Scientist: Much of this site on the CARDB domain-containing protein lies on β-strands, where greasy side chains sit among polar ones and an arginine stands in an adjoining loop. How does a helical minibinder cover the nonpolar surface without burying polar groups unpaired?

The target is: MAVKISGVNLSANTTANIGQAGSNGGTYTVHILNRGTSSAFVQLGVGDSSATFDTSQKLLENTSVGVNESISFSPVVAGGSDYVIGRSTVANVNMVMMGHDE

The starting binder, 83 residues long, is: SKKDELRAMRALQLVIQMAQTKNEEEFESDLELFLEVVESGSKSNKELYEIMFEFVEVKAKNFSPKLIKKAKKEFEEIIKKLA

Predicted structure:
């Protein structure tokens, strides 16, 4: 069991990895903050392809985060070497994952 | 390293605690601890600490402009020294 923490500042309409689970998977919490100038709709997912997810891999798809608001989502369970993946409609949305690799 | 990851996790836990507090004295205490943790941290986590501080800045607005200004100055000094 090992701790994991990783984060990203998202560009608008750009899917990116927040982080990657260890080889045995893991369980995480994802924290989201909108530092942009307008309301964001955010997506969160887990998948085995870098910076790419489809509808079946999404845990949040059309979730609103207002300016200077934050939300947290848990549990995020990932399989071995899976990516935890985020996307936002606006720039300057921070996403940070924290938890434990198995 | 694992030690560096534990420090970064500790820092984020303080950010979450700061986000939940309504008491300015508790916020200031947690902020001081956060800065100490970042100061002992690794340059490899610099961007992550910068992302975390943005969460702190949003919450600090609810207390006072003087607190935000002081905290940002101290944070910027600490981050330079990690380089």
């Amino acid at each position: 069991m090992a701790v994991k923490i990783s984060g990203v500042n998202l560009s608008a309409n750009t899917t990116a990895n927040i982080g990657q689970a260890g080889s045995n998977g893991g369980t995480y919490t994802v924290h989201i903050l909108n530092r942009g100038t307008s309301s964001a709709f955010v997506q969160l997912g887990v998948g085995d392809s870098s910076a790419t997810f489809d509808t079946s891999q999404k845990l949040l798809e059309n979730t609103s985060v207002g300016v200077n608001e934050s939300i947290s989502f848990s549990p995020v369970v990932a399989g071995g070497s899976d990516y935890v993946i985020g996307r936002s409609t606006v720039a300057n949305v921070n996403m940070v994952m924290m938890g434990h690799d198995e | 390293s694992k030690k560096d990851e534990l420090r970064a996790m500790r820092a984020l836990q303080l950010v979450i605690q700061m986000a939940q507090t309504k008491n300015e004295e508790e916020f200031e205490s947690d902020l001081e601890l956060f800065l100490e943790v970042v100061e002992s941290g690794s340059k490899s986590n610099k961007e992550l600490y910068e992302i975390m501080f943005e969460f702190v800045e949003v919450k600090a607005k609810n207390f006072s402009p003087k607190l935000i200004k002081k905290a940002k100055k101290e944070f910027e000094e600490i981050i330079k020294k990690l380089a």

Colleague: Every structure and outcome here is a computed prediction, with nothing measured. At the start, the binder's helix 1 lies over the target's Val3, Ile5, His31 and Met98, while helix 3 runs from the target's Ile5 past Leu33 to Arg35. Each trial is compared with the working design, the best so far.

Scientist: What does K2D+I79L do?

Colleague: The calculation favors it, and it becomes the working design. Binder Lys2 only grazes the target's Met1 and Val3, and Asp2 has no lasting contact. Position 79, in helix 4, has none before or after, so the contacts don't explain the gain.

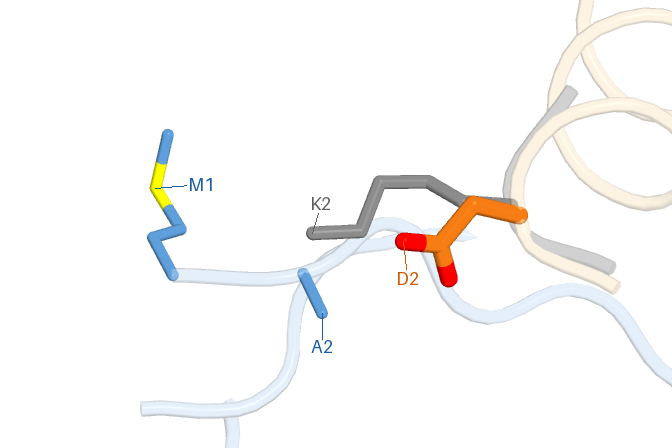
K2D is shown near target Met1 and Ala2, with the old side chain gray, the new one orange and target residues blue. In every panel, a dashed line is a polar contact in that particular model; only those that persist from model to model count as bonds in the text.

Scientist: And I16L+A19Y, both in helix 1?

Colleague: That pair is strongly disfavored. Binder Ile16 rests on the target's His31, and Ala19 makes no regular contact. The variant has no reliable predicted placement on the target, so I can't say which swap is responsible.

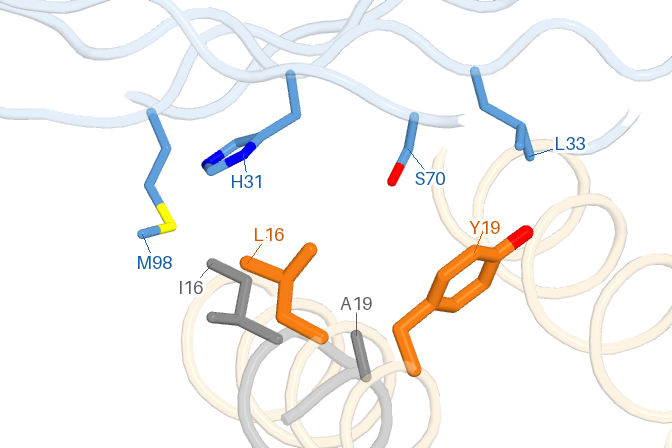
I16L and A19Y appear with target His31, Leu33, Ser70 and Met98.

Scientist: How does M9Y+L48T+E54S fare?

Colleague: The calculation disfavors it heavily, finding no convincing binding mode. In the working design, Met9 meets the target's Val3 and Met98, Leu48 covers its Ile5, Ser6 and Val96, and Glu54 hydrogen-bonds to its Asn94. Shortening the latter two side chains may leave gaps under helix 3, though the ring at 9 could also contribute.

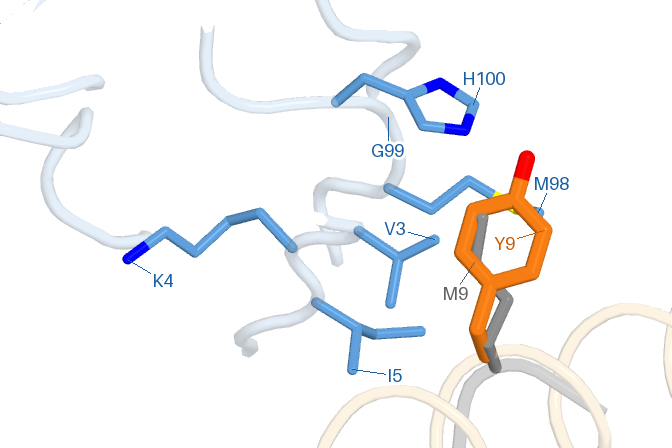
M9Y is drawn among target Val3, Ile5, Met98 and Gly99.

Scientist: What about L6F+I51N+F55L?

Colleague: It is disfavored by a wide margin. Binder Leu6 touches the target's Val3. Ile51 lies against target Gly7, Val8 and Asn94, and Phe55 against Ile32, Leu33 and Asn94. The variant can't be docked with confidence. Making 51 polar and 55 smaller plausibly thins the nonpolar cover over the strands.

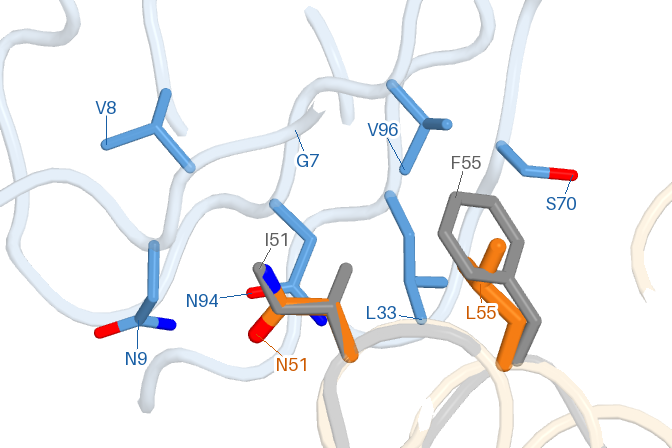
F55L and I51N, overlaid on the earlier design's pose, are shown with target Val8, Leu33, Asn94 and Val96.

Scientist: What happens with L6E+A8F+L48T?

Colleague: This is also strongly disfavored, and its position on the target is uncertain. It puts a charge where the binder meets target Val3, a bulky ring where little Ala8 meets target Ile5, and a shorter, more polar residue in place of Leu48. Any of these might spoil that greasy end of the site.

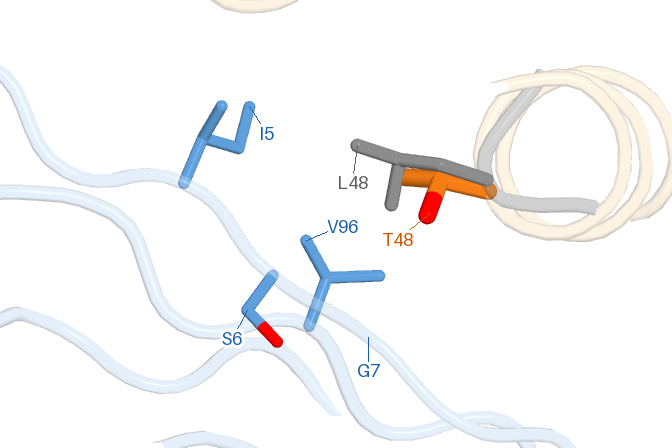
L48T is superimposed on the earlier design's pose beside target Ile5, Ser6, Gly7 and Val96.

Scientist: And Q13E+E54N?

Colleague: The calculation comes down hard against it. Binder Gln13 brushes the target's Met98, whereas Glu13 has no persistent contact. Asn54 keeps the hydrogen bond to target Asn94 and adds one to Arg35. However, binder Ile51 loses its backbone hydrogen bond to Asn94, and Phe55 loses touch with that residue. Helix 3 may be seated differently.

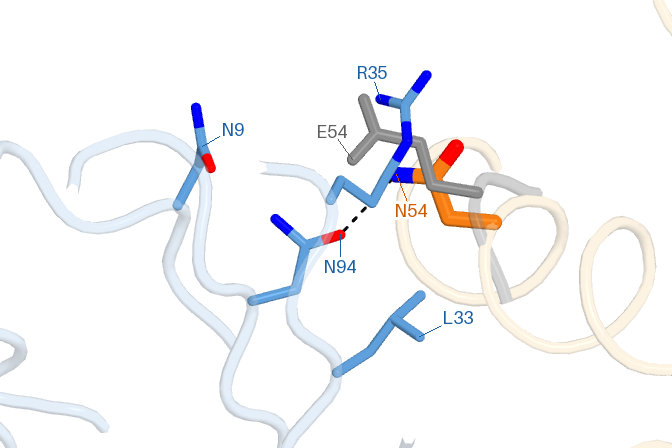
E54N is shown with target Leu33, Arg35 and Asn94.

Scientist: What do you get from E5Q+L12M+I16L?

Colleague: It is favored, and all three swaps carry forward. Where binder Glu5 only skims the target, Gln5 hydrogen-bonds to the backbone of target Ile5, something its amide can do as either donor or acceptor. Leu12 contacts target Ile5 and Met98, and the longer, flexible Met12 also reaches His31 and Val96. Leu16 keeps target His31 and adds Met98.

Scientist: Does anything else shift?

Colleague: Binder Met9 trades target Val3 for Gly99, and Glu54 gains a backbone hydrogen bond with target Arg35. Binder Ala8 eases off target Ile5, and Ile51 loses its hydrogen bond to Asn94. Fuller packing along helix 1 probably outweighs the losses, but no single swap can take the credit.

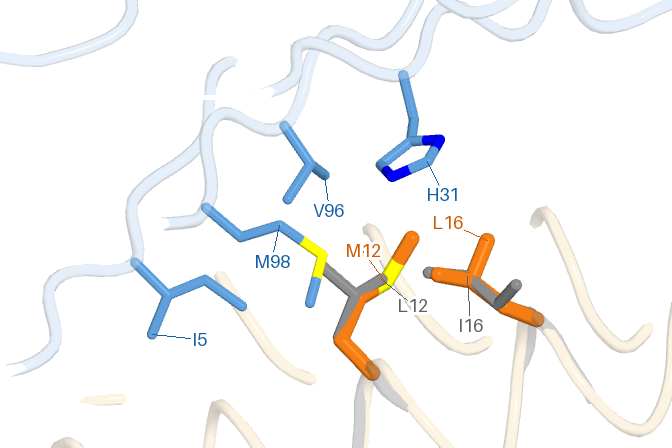
L12M and I16L are drawn against target Ile5, His31, Val96 and Met98.

Scientist: How about Q5D+A8E?

Colleague: That is sharply disfavored. The shorter Asp5 gives up the hydrogen bond to the backbone of target Ile5, and Glu8, like the alanine before it, hardly reaches that residue. Carboxylates beside a nonpolar patch may pay for shedding water and get little back.

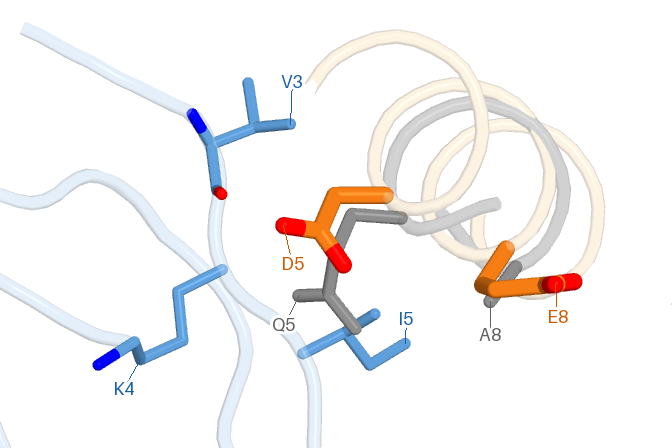
Q5D and A8E appear beside target Val3, Lys4 and Ile5.

Scientist: What does the calculation make of A8V+F55Y?

Colleague: It strongly disfavors the pair and offers no dependable complex. Binder Phe55 nestles among the target's His31, Ile32, Leu33 and Val96, where an added hydroxyl might lack room or a partner. The branched Val8 is also less suited to a helix than alanine, so the cause stays open.

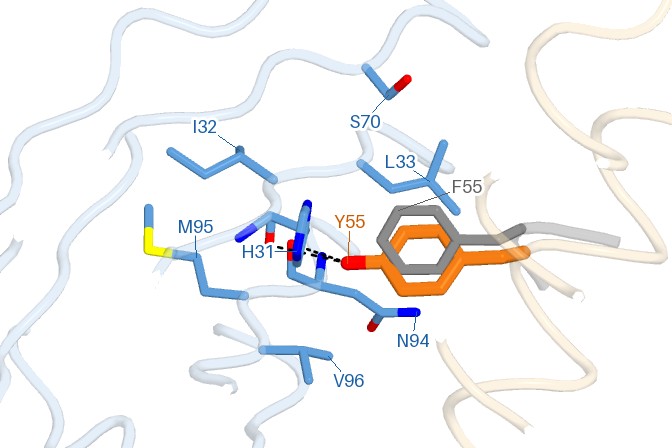
F55Y is shown among target His31, Ile32, Leu33 and Val96.

Scientist: And M9Y+L48Q+E54W?

Colleague: It is heavily disfavored, despite added contacts. Binder Tyr9 extends to target Val3 and Ile5, Met52 picks up Ile5, and Trp54 lies against Arg35, Asn92 and Asn94. But Trp54 lacks the glutamate's hydrogen bond to Asn94, and Gln48 merely grazes Ile5 and Ser6, where leucine packs. The extra bulk may not make up for those losses.

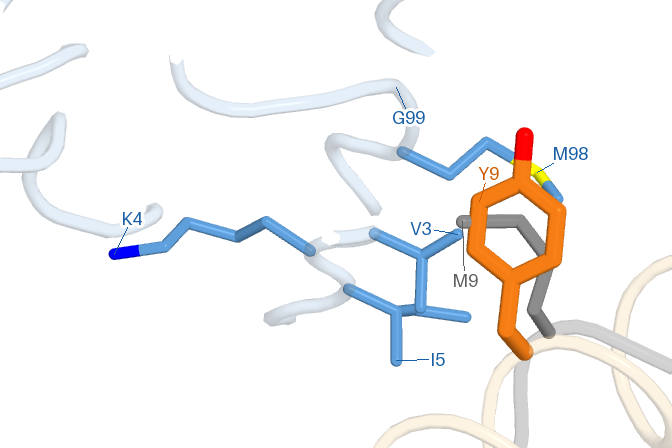
M9Y is drawn with target Val3, Lys4, Ile5, Met98 and Gly99.

Scientist: What comes of A19Y+E54N?

Colleague: This pairing is favored and becomes the working design. Binder Tyr19 just reaches target Ser70. Asn54 retains the glutamate's hydrogen bonds and adds another to target Arg35, while Leu48 regains target Val96. A compact amide may suit the space between Arg35 and Asn94. Both swaps belong to earlier disfavored variants, so their effect appears to depend on the surrounding sequence.

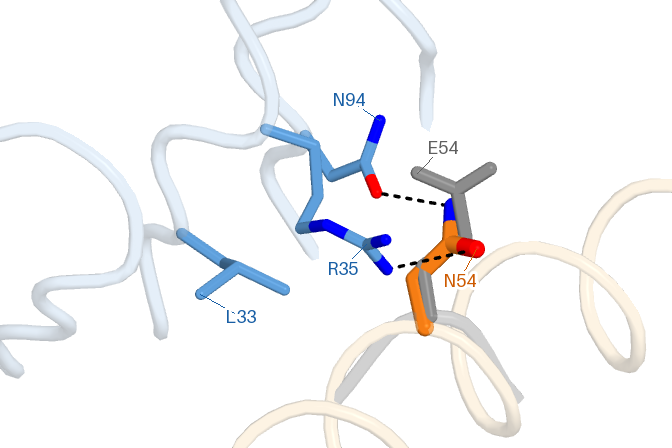
E54N appears alongside target Leu33, Arg35 and Asn94.

Scientist: What about Q5H+Q13E+F55V?

Colleague: The calculation disfavors it greatly, and no trustworthy arrangement emerges. It replaces the glutamine that bonds to the backbone of target Ile5, alters a marginal contact with Met98, and removes the ring lying on His31, Ile32 and Leu33. Valine is probably too small to fill that space, though its effect isn't isolated.

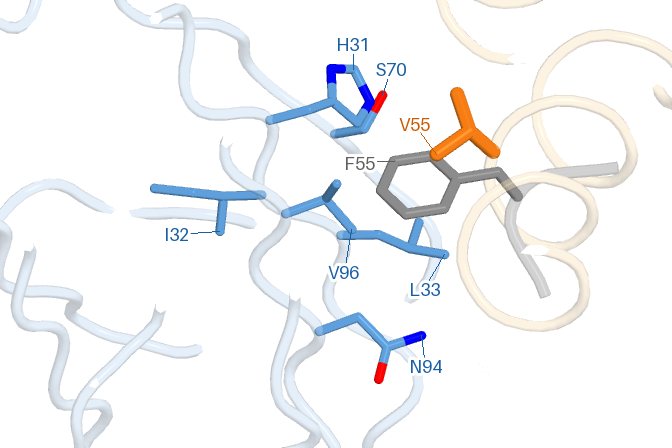
F55V is shown with target His31, Ile32, Leu33 and Val96.

Scientist: And Q13E+E25K+V37E?

Colleague: The set is favored, so the working design takes all three. Binder Glu13 only brushes target Met98, as glutamine does. Positions 25 and 37, in helix 2, make no stable contact either way, and Leu48 loses target Val96. Nothing in the contacts accounts for the improvement.

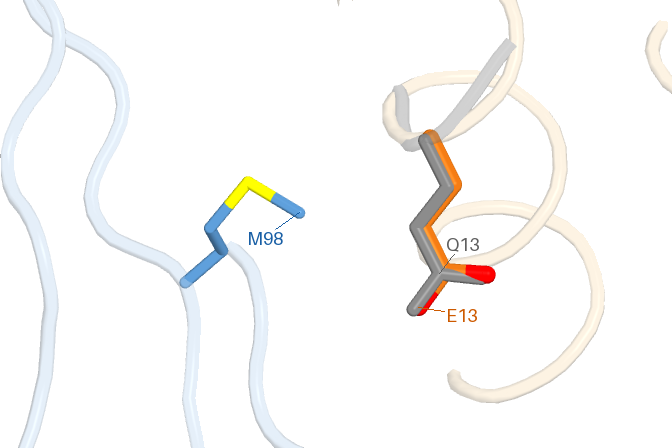
Q13E is drawn next to target Met98.

Scientist: How does L16F+V58I do?

Colleague: It is disfavored, though less severely than the other rejected variants. Binder Phe16 keeps target His31 but loses Met98. Ile58 meets target Leu33, Arg35 and Asn68 just as valine does, and binder Lys61 no longer sits near the like charge of Arg35. The rigid ring at 16 may fit less well than leucine.

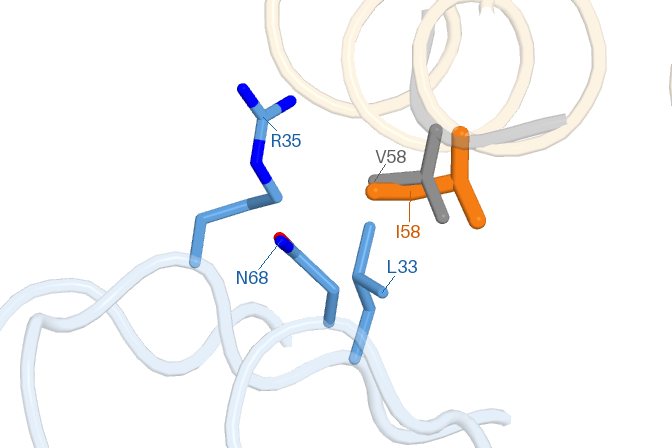
V58I appears with target Leu33, Arg35 and Asn68.

Scientist: What happens with A8Y+L48Y?

Colleague: The pair is strongly disfavored, with no credible docked structure. Binder Ala8 lies at the fringe of target Ile5, and Leu48 sits on Ile5 and Ser6. Two large rings converging on that stretch could crowd the helices away.

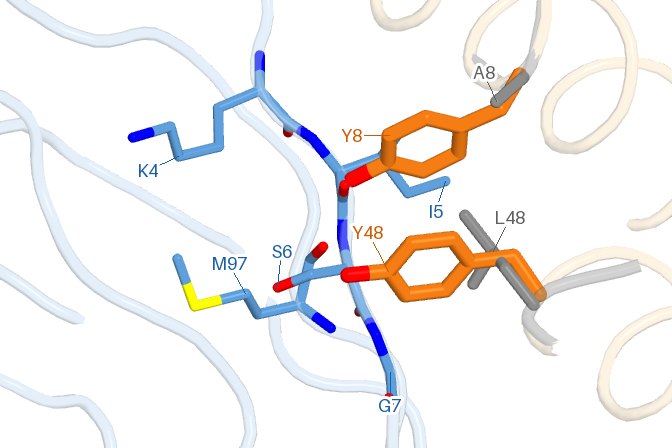
L48Y and A8Y, laid over the earlier design's pose, are shown with target Lys4, Ile5, Ser6 and Gly7.

Scientist: And Q5L+F55K+V58G?

Colleague: The calculation disfavors it by a large margin and can't place it confidently. Leucine at 5 has no side-chain group to bond with the target's backbone. Lys55 brings a charge to the largely nonpolar patch around target Leu33, and Gly58 removes the side chain touching Leu33, Arg35 and Asn68 while probably loosening the helix.

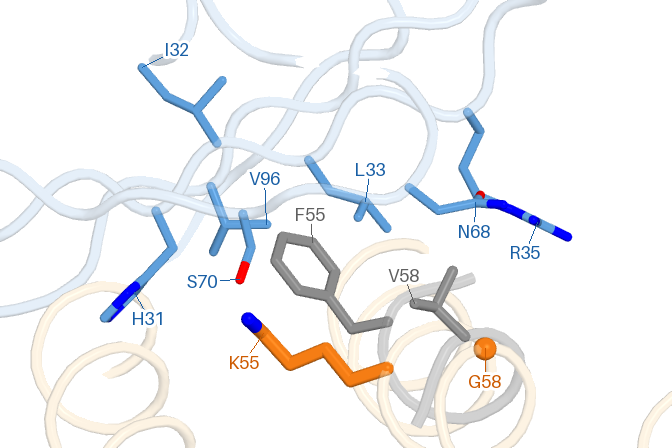
F55K and V58G are overlaid on the earlier design's pose with target His31, Leu33, Arg35 and Asn68.

Scientist: Which design comes out best overall?

Colleague: The one carrying K2D+E5Q+L12M+Q13E+I16L+A19Y+E25K+V37E+E54N+I79L. The calculation favors it strongly over the start, and its predicted interface is confident.

Its sequence is: SDKDQLRAMRAMELVLQMYQTKNEKEFESDLELFLEEVESGSKSNKELYEIMFNFVEVKAKNFSPKLIKKAKKEFEEILKKLA

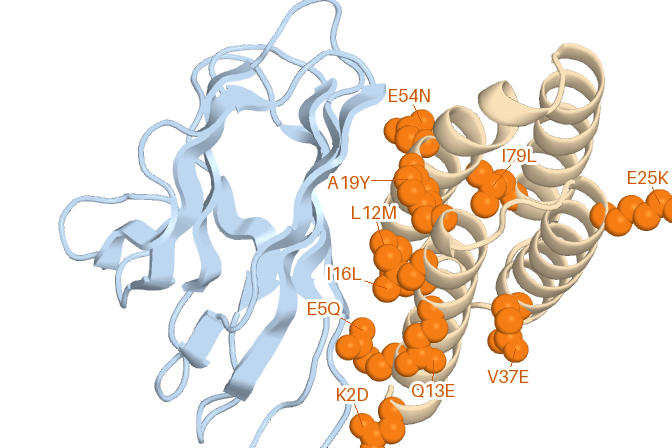
The whole final complex is shown with the target pale blue, the binder pale orange and side chains that differ from the start as orange spheres.

Scientist: So what does this target want from a binder?

Colleague: The predictions favor a nonpolar face built from helices 1 and 3. On helix 1, Leu6 and Met9 cover the target's Val3, while Met9, Met12 and Leu16 gather around its Met98, with the latter two also reaching His31. On helix 3, Leu48 lies on target Ile5 and Ser6, Ile51 on Gly7, Val8 and Asn94, Phe55 on His31, Ile32, Leu33 and Val96, and Val58 on Leu33, Arg35 and Asn68.

Around that face, they favor polar groups with partners: binder Gln5 with the backbone of target Ile5, Asn54 with target Asn94, and Glu57 in a salt bridge with target Arg35.

Scientist: And what should a designer avoid?

Colleague: Every variant that enlarges Ala8 or replaces Leu48 or Phe55 is strongly disfavored, as are those putting aspartate, histidine or leucine in place of Gln5. These swaps always come with others, so they are warnings with no individual cause established. The predictions favor keeping 8 small, 48 aliphatic and 55 a plain aromatic ring, and keeping charges and extra bulk off the target's nonpolar patches.